Engineer: The target is HpaR, the homoprotocatechuate degradation operon regulator from Burkholderia, possibly just one domain of it.

Target sequence: MCNVHGLLISLLQVREILLAPIRSILNEFSLTEQQWRIISVLAHDDADGLGPGQIAKQCCILHPSLTGILRRLERDGVITREISNIDSRRQLIKLTARGRRLFLMISDRMEVRYRLIEEVYGRENLQNVFTALHGLKG

The binder is a 116-residue nanobody, starting as: QLQLVESGGGLVQAGGSLRLSCTASGSVRQMGWFRQGPGKEREFVAYINIRKGTTYYADSVKGRFTISRDNAKNTLYLQMNSLKSEDTAVYYCAALQFSPFSPMVWGKGTRVTVSS

Modelled complex:
């Protein structure tokens, strides 16, 4: 029987290790890693925005936490809210021009960090882990 | 694997024009241009959302540069007019893929030199 508890702890530890060089860049931009996940999802969306529920699901952020995070991003001019053309009770969240510029600048800085992570841990090792995790997500 | 190939760089006189091209080997959601001048950090120039056609420009190039795309050729263009010496840089094509957490894909760059 494999050590499932040890696996869960290892995932937390590895996540913290891989996030460390990423957080240093995010701190320069006064962003949390949760905010970065939201910005990333919105930047990759080419539709007319995402609802808060979609963002919560894709970013793995609980709804109570998401409400405050979105409010802060909106206050800072990173995102905007629009009313759905189909259902006026639904809000769609989009990046502003400033938010998209922020995403592009951070993404450029992240390339160096991603290459460093690959050099330290090995591209093949990271690809094997990614594939295994993807299979578990089903 | 998605690949981006830039072309069209070269030497041009100040006030002149140049058009850069970038061909993508596969499907992308958004494409754009970055540049890196001598001794400087790479900086954003322009991008386009492929489905919507929405464009966005850095303040330093607004009104002088125009980004456009030929969907049939899967090719991005950057028309650069009224070139200045400060536009001298290596210009990189960049693209966003469909997965929301995939990193940006970068081309190898094409050099633009603006002489007085």
């Amino acid at each position: 029987m494999c050590n499932v508890h040890g696996l869960l702890i290892s995932l937390l530890q590895v996540r913290e290790i891989l996030l460390a060089p990423i957080r240093s860049i995010l701190n320069e931009f006064s962003l949390t890693e949760q905010q970065w996940r939201i910005i990333s999802v919105l930047a990759h969306d080419d539709a007319d925005g995402l609802g808060p529920g979609q963002i919560a699901k894709q970013c793995c952020i609980l709804h109570p936490s998401l409400t405050g995070i979105l409010r802060r991003l909106e206050r800072d001019g990173v995102i905007t809210r629009e009313i759905s053309n189909i259902d006026s009770r639904r809000q769609l969240i989009k990046l502003t021009a400033r938010g998209r510029r922020l995403f592009l600048m951070i993404s450029d800085r992240m390339e160096v960090r991603y290459r460093l992570i690959e050099e330290v841990y090995g591209r093949e090792n990271l690809q094997n882990v990614f594939t295994a995790l993807h299979g578990l997500k089903g | 694997q998605l690949q981006l190939v830039e072309s069209g760089g070269g030497l041009v006189q100040a006030g002149g024009s140049l058009r850069l091209s970038c061909t993508a080997s596969g499907s992308v959601r958004q494409m754009g241009w970055f540049r890196q001048g001598p001794g400087k950090e790479r900086e954003f120039v322009a991008y386009i959302n492929i489905r919507k056609g929405t464009t966005y420009y850095a303040d330093s190039v607004k009104g002088r540069f125009t980004i456009s795309r030929d969907n049939a050729k899967n090719t991005l263009y950057l028309q650069m007019n009224s070139l200045k010496s400060e536009d001298t840089a290596v210009y990189y094509c960049a693209a966003l893929q469909f997965s929301p957490f995939s990193p940006m894909v970068w081309g190898k760059g094409t050099r633009v030199t603006v002489s007085s």

Where does it sit?

Analyst: On a mostly helical surface, including target His44 and the stretch from Ala97 to Tyr114, beside a loop carrying Asp46 and Asp48. Every structure and binding verdict here is computed rather than measured. Numbering runs sequentially along each chain, without an antibody scheme.

Engineer: Each design modifies the incumbent, the best so far. Would binder Arg29 to Lys with Pro100 to Leu make a stronger or weaker candidate?

Analyst: Far weaker, by prediction, so the starting design stays. Binder Pro100 rests against target Val41 and His44, with a backbone hydrogen bond to the latter, while binder Arg29 only grazes the target. The variant has no reliable pose, and neither substitution can be blamed individually.

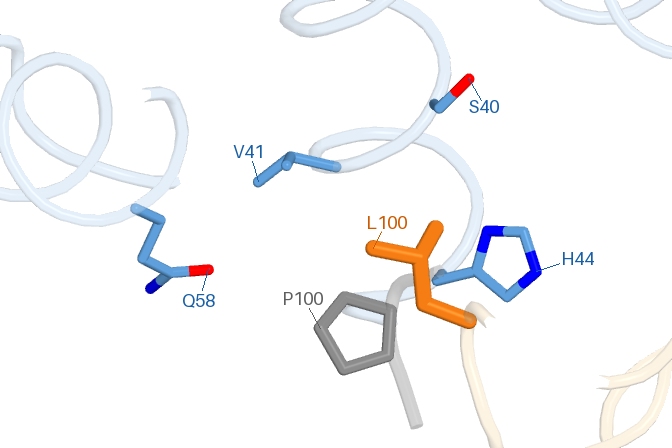
Binder Pro100 to Leu, with the old side chain gray, the new one orange, and target Ser40, Val41, His44 and Gln58 blue. Throughout, dashed lines are the polar contacts of just the one model drawn; the text counts only contacts that most of the models share.

Engineer: How does binder Tyr56 to Gln alter the interaction?

Analyst: The predicted interaction is diminished, and the incumbent holds. The tyrosine lies against target Ala97. Glutamine may suit that nonpolar contact poorly, but the variant cannot be placed with confidence.

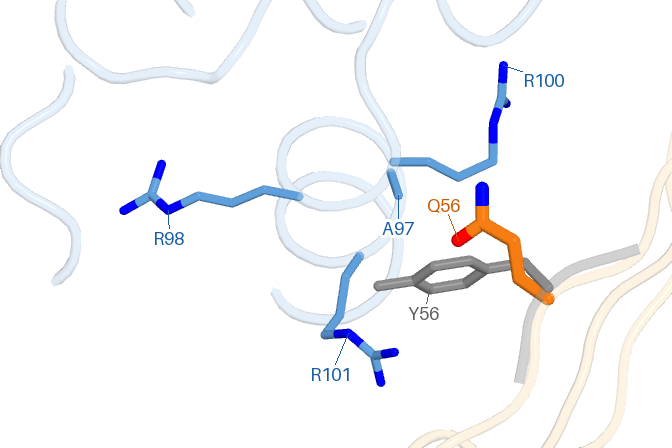
Binder Tyr56 to Gln, with target Ala97, Arg98, Arg100 and Arg101.

Engineer: Choose a label for binder Tyr47 to Glu with Asn49 to Arg: beneficial, detrimental or neutral.

Analyst: Detrimental, as modelled, so neither is kept. Binder Tyr47 both packs against and hydrogen-bonds to target Arg100, while binder Asn49 brushes target Asp46. Losing the ring could matter, but with paired substitutions and no dependable pose, the cause stays open.

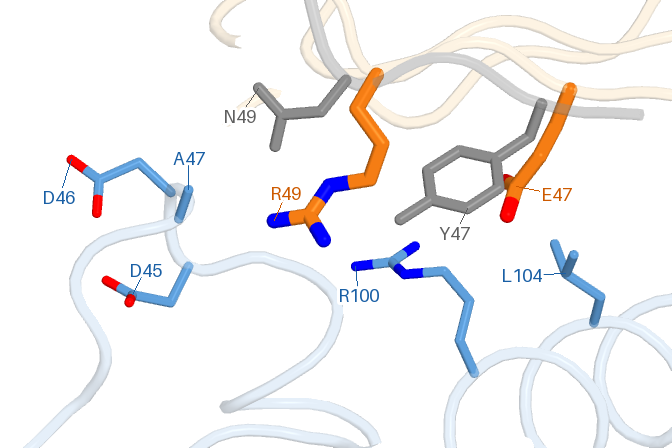
Binder Tyr47 to Glu and Asn49 to Arg, with target Asp46, Arg100 and Leu104.

Engineer: Suppose someone changes binder Lys52 to His. Is that an upgrade?

Analyst: No, more of a wash in the prediction, and lysine stays. Lysine sits near the like charge of target Lys94, whereas histidine leans on target Asp46 and hydrogen-bonds to its backbone. Those friendlier-looking contacts bring no clear gain.

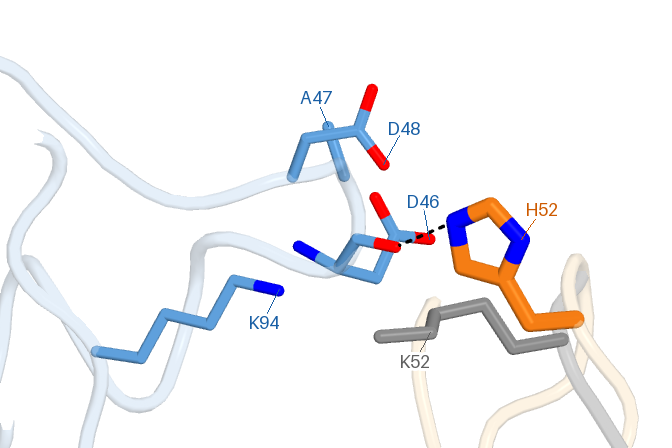
Binder Lys52 to His, with target Asp46, Ala47, Asp48 and Lys94.

Engineer: Tell me whether binder Arg29 to Leu with Ser99 to Glu affects binding.

Analyst: It seems to: predicted binding improves, and this design becomes the incumbent. Leucine packs against target His44 and Asp46, which arginine hardly reached. Binder position 99 only skims target His44 either way. Closer packing is a plausible reason, but the substitutions arrive together, so neither gets sole credit.

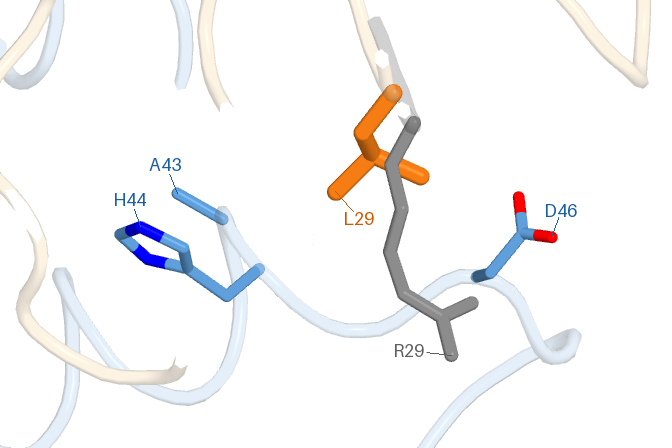
Binder Arg29 to Leu, with target Ala43, His44 and Asp46.

Engineer: Would binder Gln30 to Asp with Tyr47 to Gln be stronger or weaker?

Analyst: Much weaker, as computed, so both are dropped. Binder position 30 trades hydrogen bonds to target Arg100 and the Ala43 backbone for a salt bridge to that arginine. Binder position 47 loses its hydrogen bond to target Arg100 and nearly all its packing against Arg100 and Leu104. The backbone hydrogen bond between binder Ser102 and target His44 also goes. The salt bridge apparently cannot cover those losses.

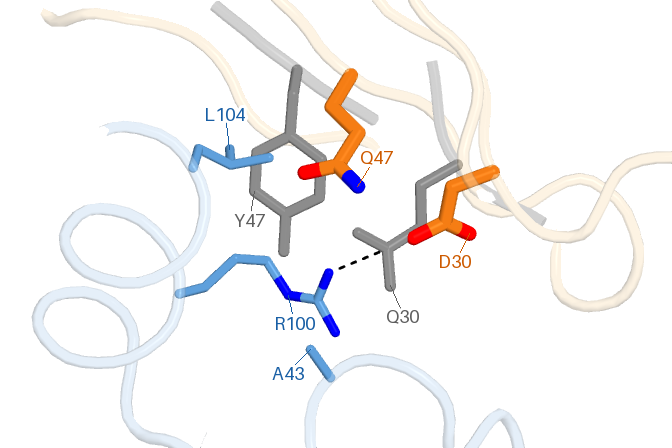
Binder Gln30 to Asp and Tyr47 to Gln, with target Ala43, Arg100 and Leu104.

Engineer: State how binder Tyr47 to Asp alters the interaction.

Analyst: The modelled interaction is diminished, so tyrosine stays. Aspartate forms a salt bridge with target Arg100 but gives up the ring's packing against that residue and target Leu104. Binder Gln30 also loses its hydrogen bond to the target Ala43 backbone. This suggests that covering the surface matters more here than matching its charge.

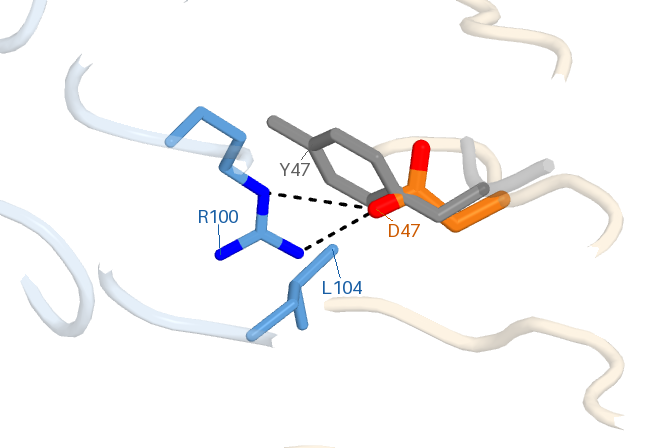
Binder Tyr47 to Asp, with target Arg100 and Leu104.

Engineer: Is binder Ser102 to Tyr beneficial, detrimental or neutral?

Analyst: Detrimental, by prediction, and the incumbent stands. Serine makes a backbone hydrogen bond with target His44, which tyrosine scarcely contacts. The larger side chain may push the binder loop out of position.

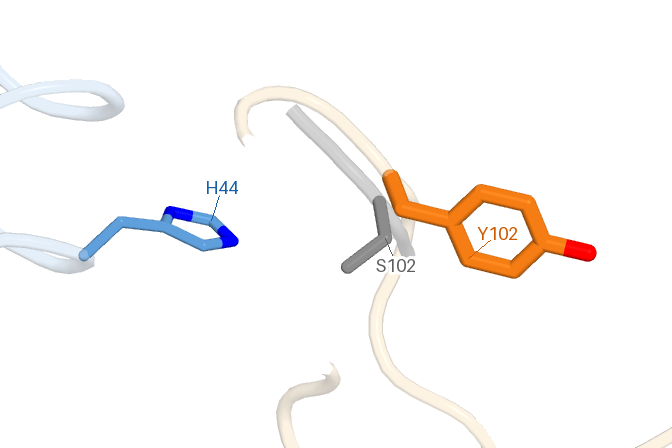
Binder Ser102 to Tyr, with target His44.

Engineer: Would binder Glu99 to Asn be an upgrade?

Analyst: No, a large predicted downgrade, so glutamate stays. It only grazes target His44, yet the asparagine variant has no trustworthy pose. The contacts do not explain so large an effect.

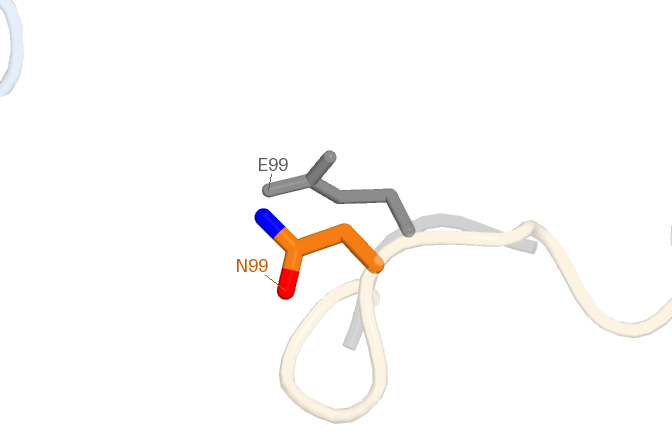
Binder Glu99 to Asn, with no target residue close enough to be drawn.

Engineer: Does binder Gln30 to Asp affect binding on its own?

Analyst: It doesn't appear to in the predictions, and glutamine is retained. A salt bridge to target Arg100 again replaces the hydrogen bonds to Arg100 and Ala43, while binder Phe34 loses contact with target Leu104. The trade looks about even, so the earlier pair's steep drop probably reflects binder Tyr47 to Gln, alone or in combination.

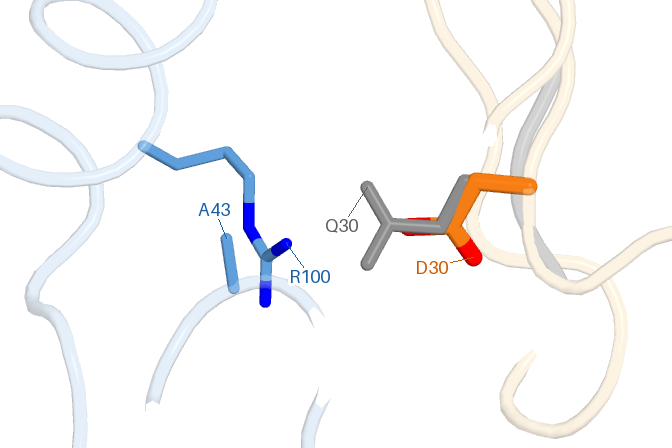
Binder Gln30 to Asp, with target Ala43 and Arg100.

Engineer: Would binder Tyr56 to Val make a stronger or weaker candidate?

Analyst: Neither; it is computed as about equivalent, and tyrosine stays. Packing shifts from target Ala97 to target Arg101. Since valine is tolerated and glutamine fares worse, the position may need nonpolar surface more than a ring.

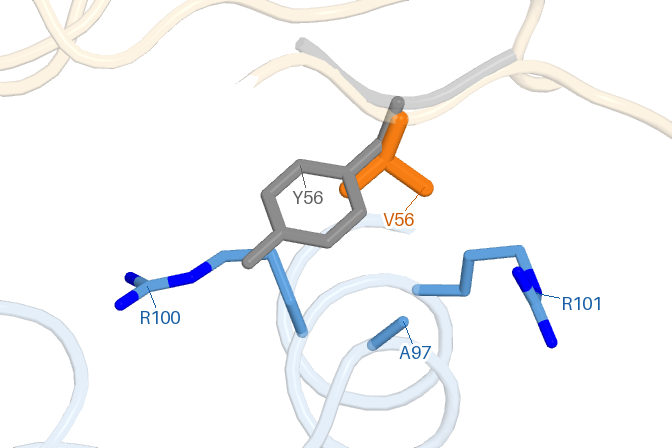
Binder Tyr56 to Val, with target Ala97, Arg100 and Arg101.

Engineer: What does binder Ser102 to Phe do to the interaction?

Analyst: It is predicted to diminish it, so serine remains. Phenylalanine reaches target Phe130, but the backbone hydrogen bond with target His44 disappears, as does the incumbent's salt bridge from binder Lys52 to target Asp48. Both aromatic replacements lose that His44 bond, which suggests bulk is unwelcome here.

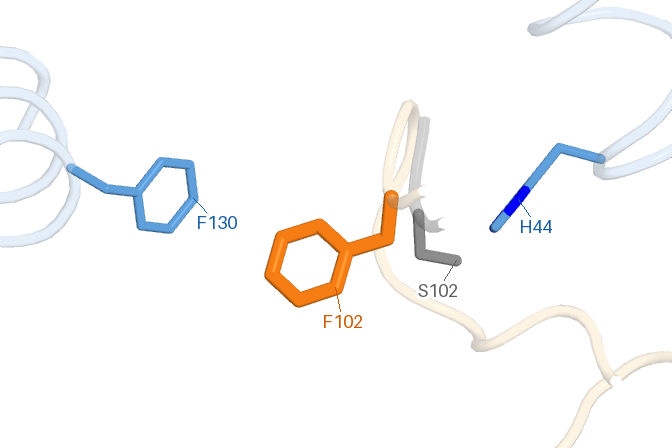
Binder Ser102 to Phe, with target His44 and Phe130.

Engineer: Which label fits binder Lys52 to Ser: beneficial, detrimental or neutral?

Analyst: Detrimental, as modelled, and it is not carried forward. In this incumbent, lysine pairs with target Asp48 and hydrogen-bonds to the target Ala47 backbone. Serine makes no lasting contact, and a new hydrogen bond from binder Gln1 to target Arg123 seems not to compensate. Histidine, tolerated in the starting design, still touches this target loop, so reach may be what counts.

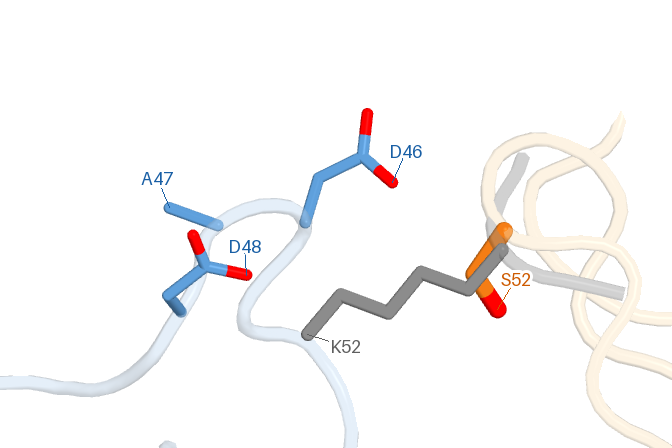
Binder Lys52 to Ser, with target Asp46, Ala47 and Asp48.

Engineer: Suppose the substitution is binder Arg51 to Ile. Is that an upgrade?

Analyst: No, a severe downgrade in predicted binding, so arginine stays. It forms a salt bridge with target Asp46, packs against it and hydrogen-bonds to its backbone. Isoleucine keeps none of this, probably because its short, uncharged side chain has no hydrogen-bond donor.

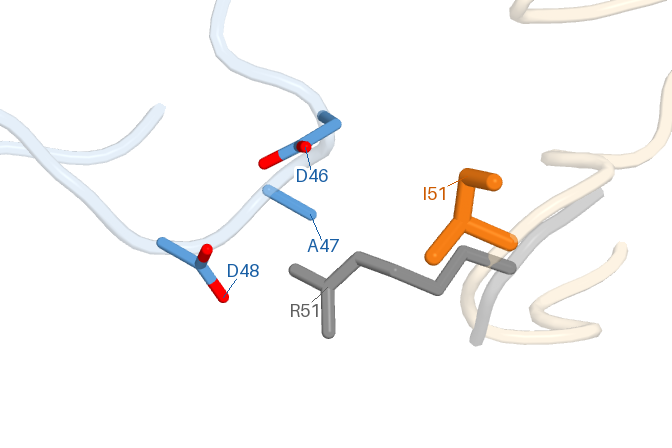
Binder Arg51 to Ile, with target Asp46, Ala47 and Asp48.

Engineer: Tell me whether binder Asn49 to Leu affects binding.

Analyst: It seems to: computed binding improves, giving a new incumbent. Asparagine merely brushes target Asp46, whereas leucine settles against target Arg100, plausibly using the arginine's hydrocarbon stem. Elsewhere, binder Arg51 gains packing against target Ala47, and binder Tyr57 gains a backbone hydrogen bond with target Arg101. These gains appear to outweigh binder Lys52 approaching the like charge of target Lys94.

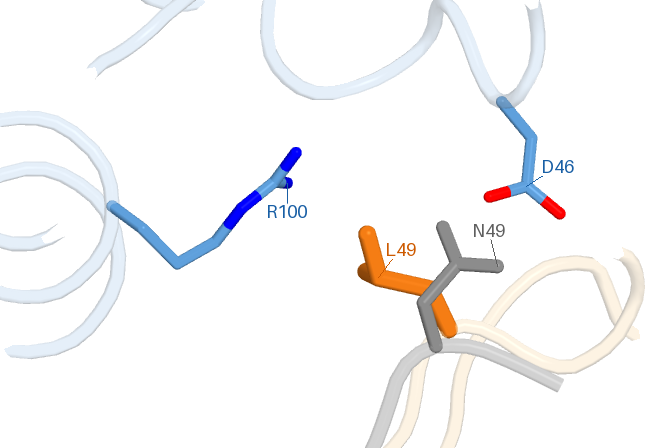
Binder Asn49 to Leu, with target Asp46 and Arg100.

Engineer: Which design is best overall?

Analyst: The one carrying Arg29 to Leu, Asn49 to Leu and Ser99 to Glu. It is predicted to bind far better than the start, with a confidently modelled interface.

Its sequence is: QLQLVESGGGLVQAGGSLRLSCTASGSVLQMGWFRQGPGKEREFVAYILIRKGTTYYADSVKGRFTISRDNAKNTLYLQMNSLKSEDTAVYYCAALQFEPFSPMVWGKGTRVTVSS

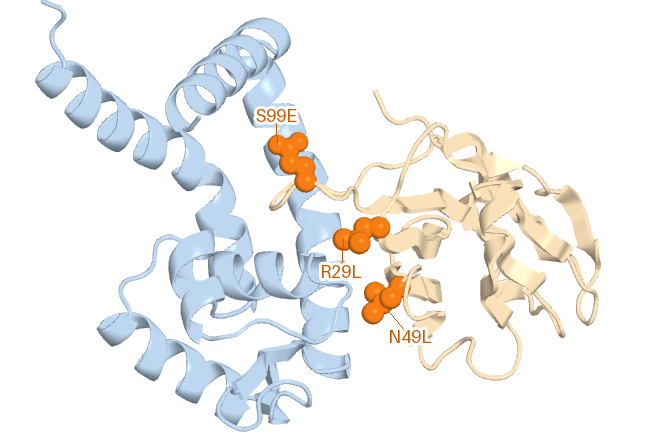
The whole final complex, with the target pale blue, the binder pale orange and side chains that differ from the start as orange spheres.

Engineer: What does this target want from a binder?

Analyst: At the target's acidic loop, the predictions favor binder Arg51 and a side chain at binder position 52 long enough to reach and hydrogen-bond. Around target Arg100 and Leu104, they favor aromatic or nonpolar packing, supplied by binder Tyr47 and Leu49. Binder position 56 accepts tyrosine or valine, and position 30 glutamine or aspartate. Near target His44, they favor a small binder Ser102, along with Leu29 and Glu99 together.

Binder Phe34, Phe44 and Met104 also cover target Leu104, while binder Arg42 and Trp106 meet target Asp108 and Glu111, though no substitution tests these. In the binder, the predictions argue against aromatic bulk at 102, asparagine at 99, glutamine at 56, serine at 52, isoleucine at 51, and trading the Tyr47 ring for a smaller polar group, even one that gains a salt bridge.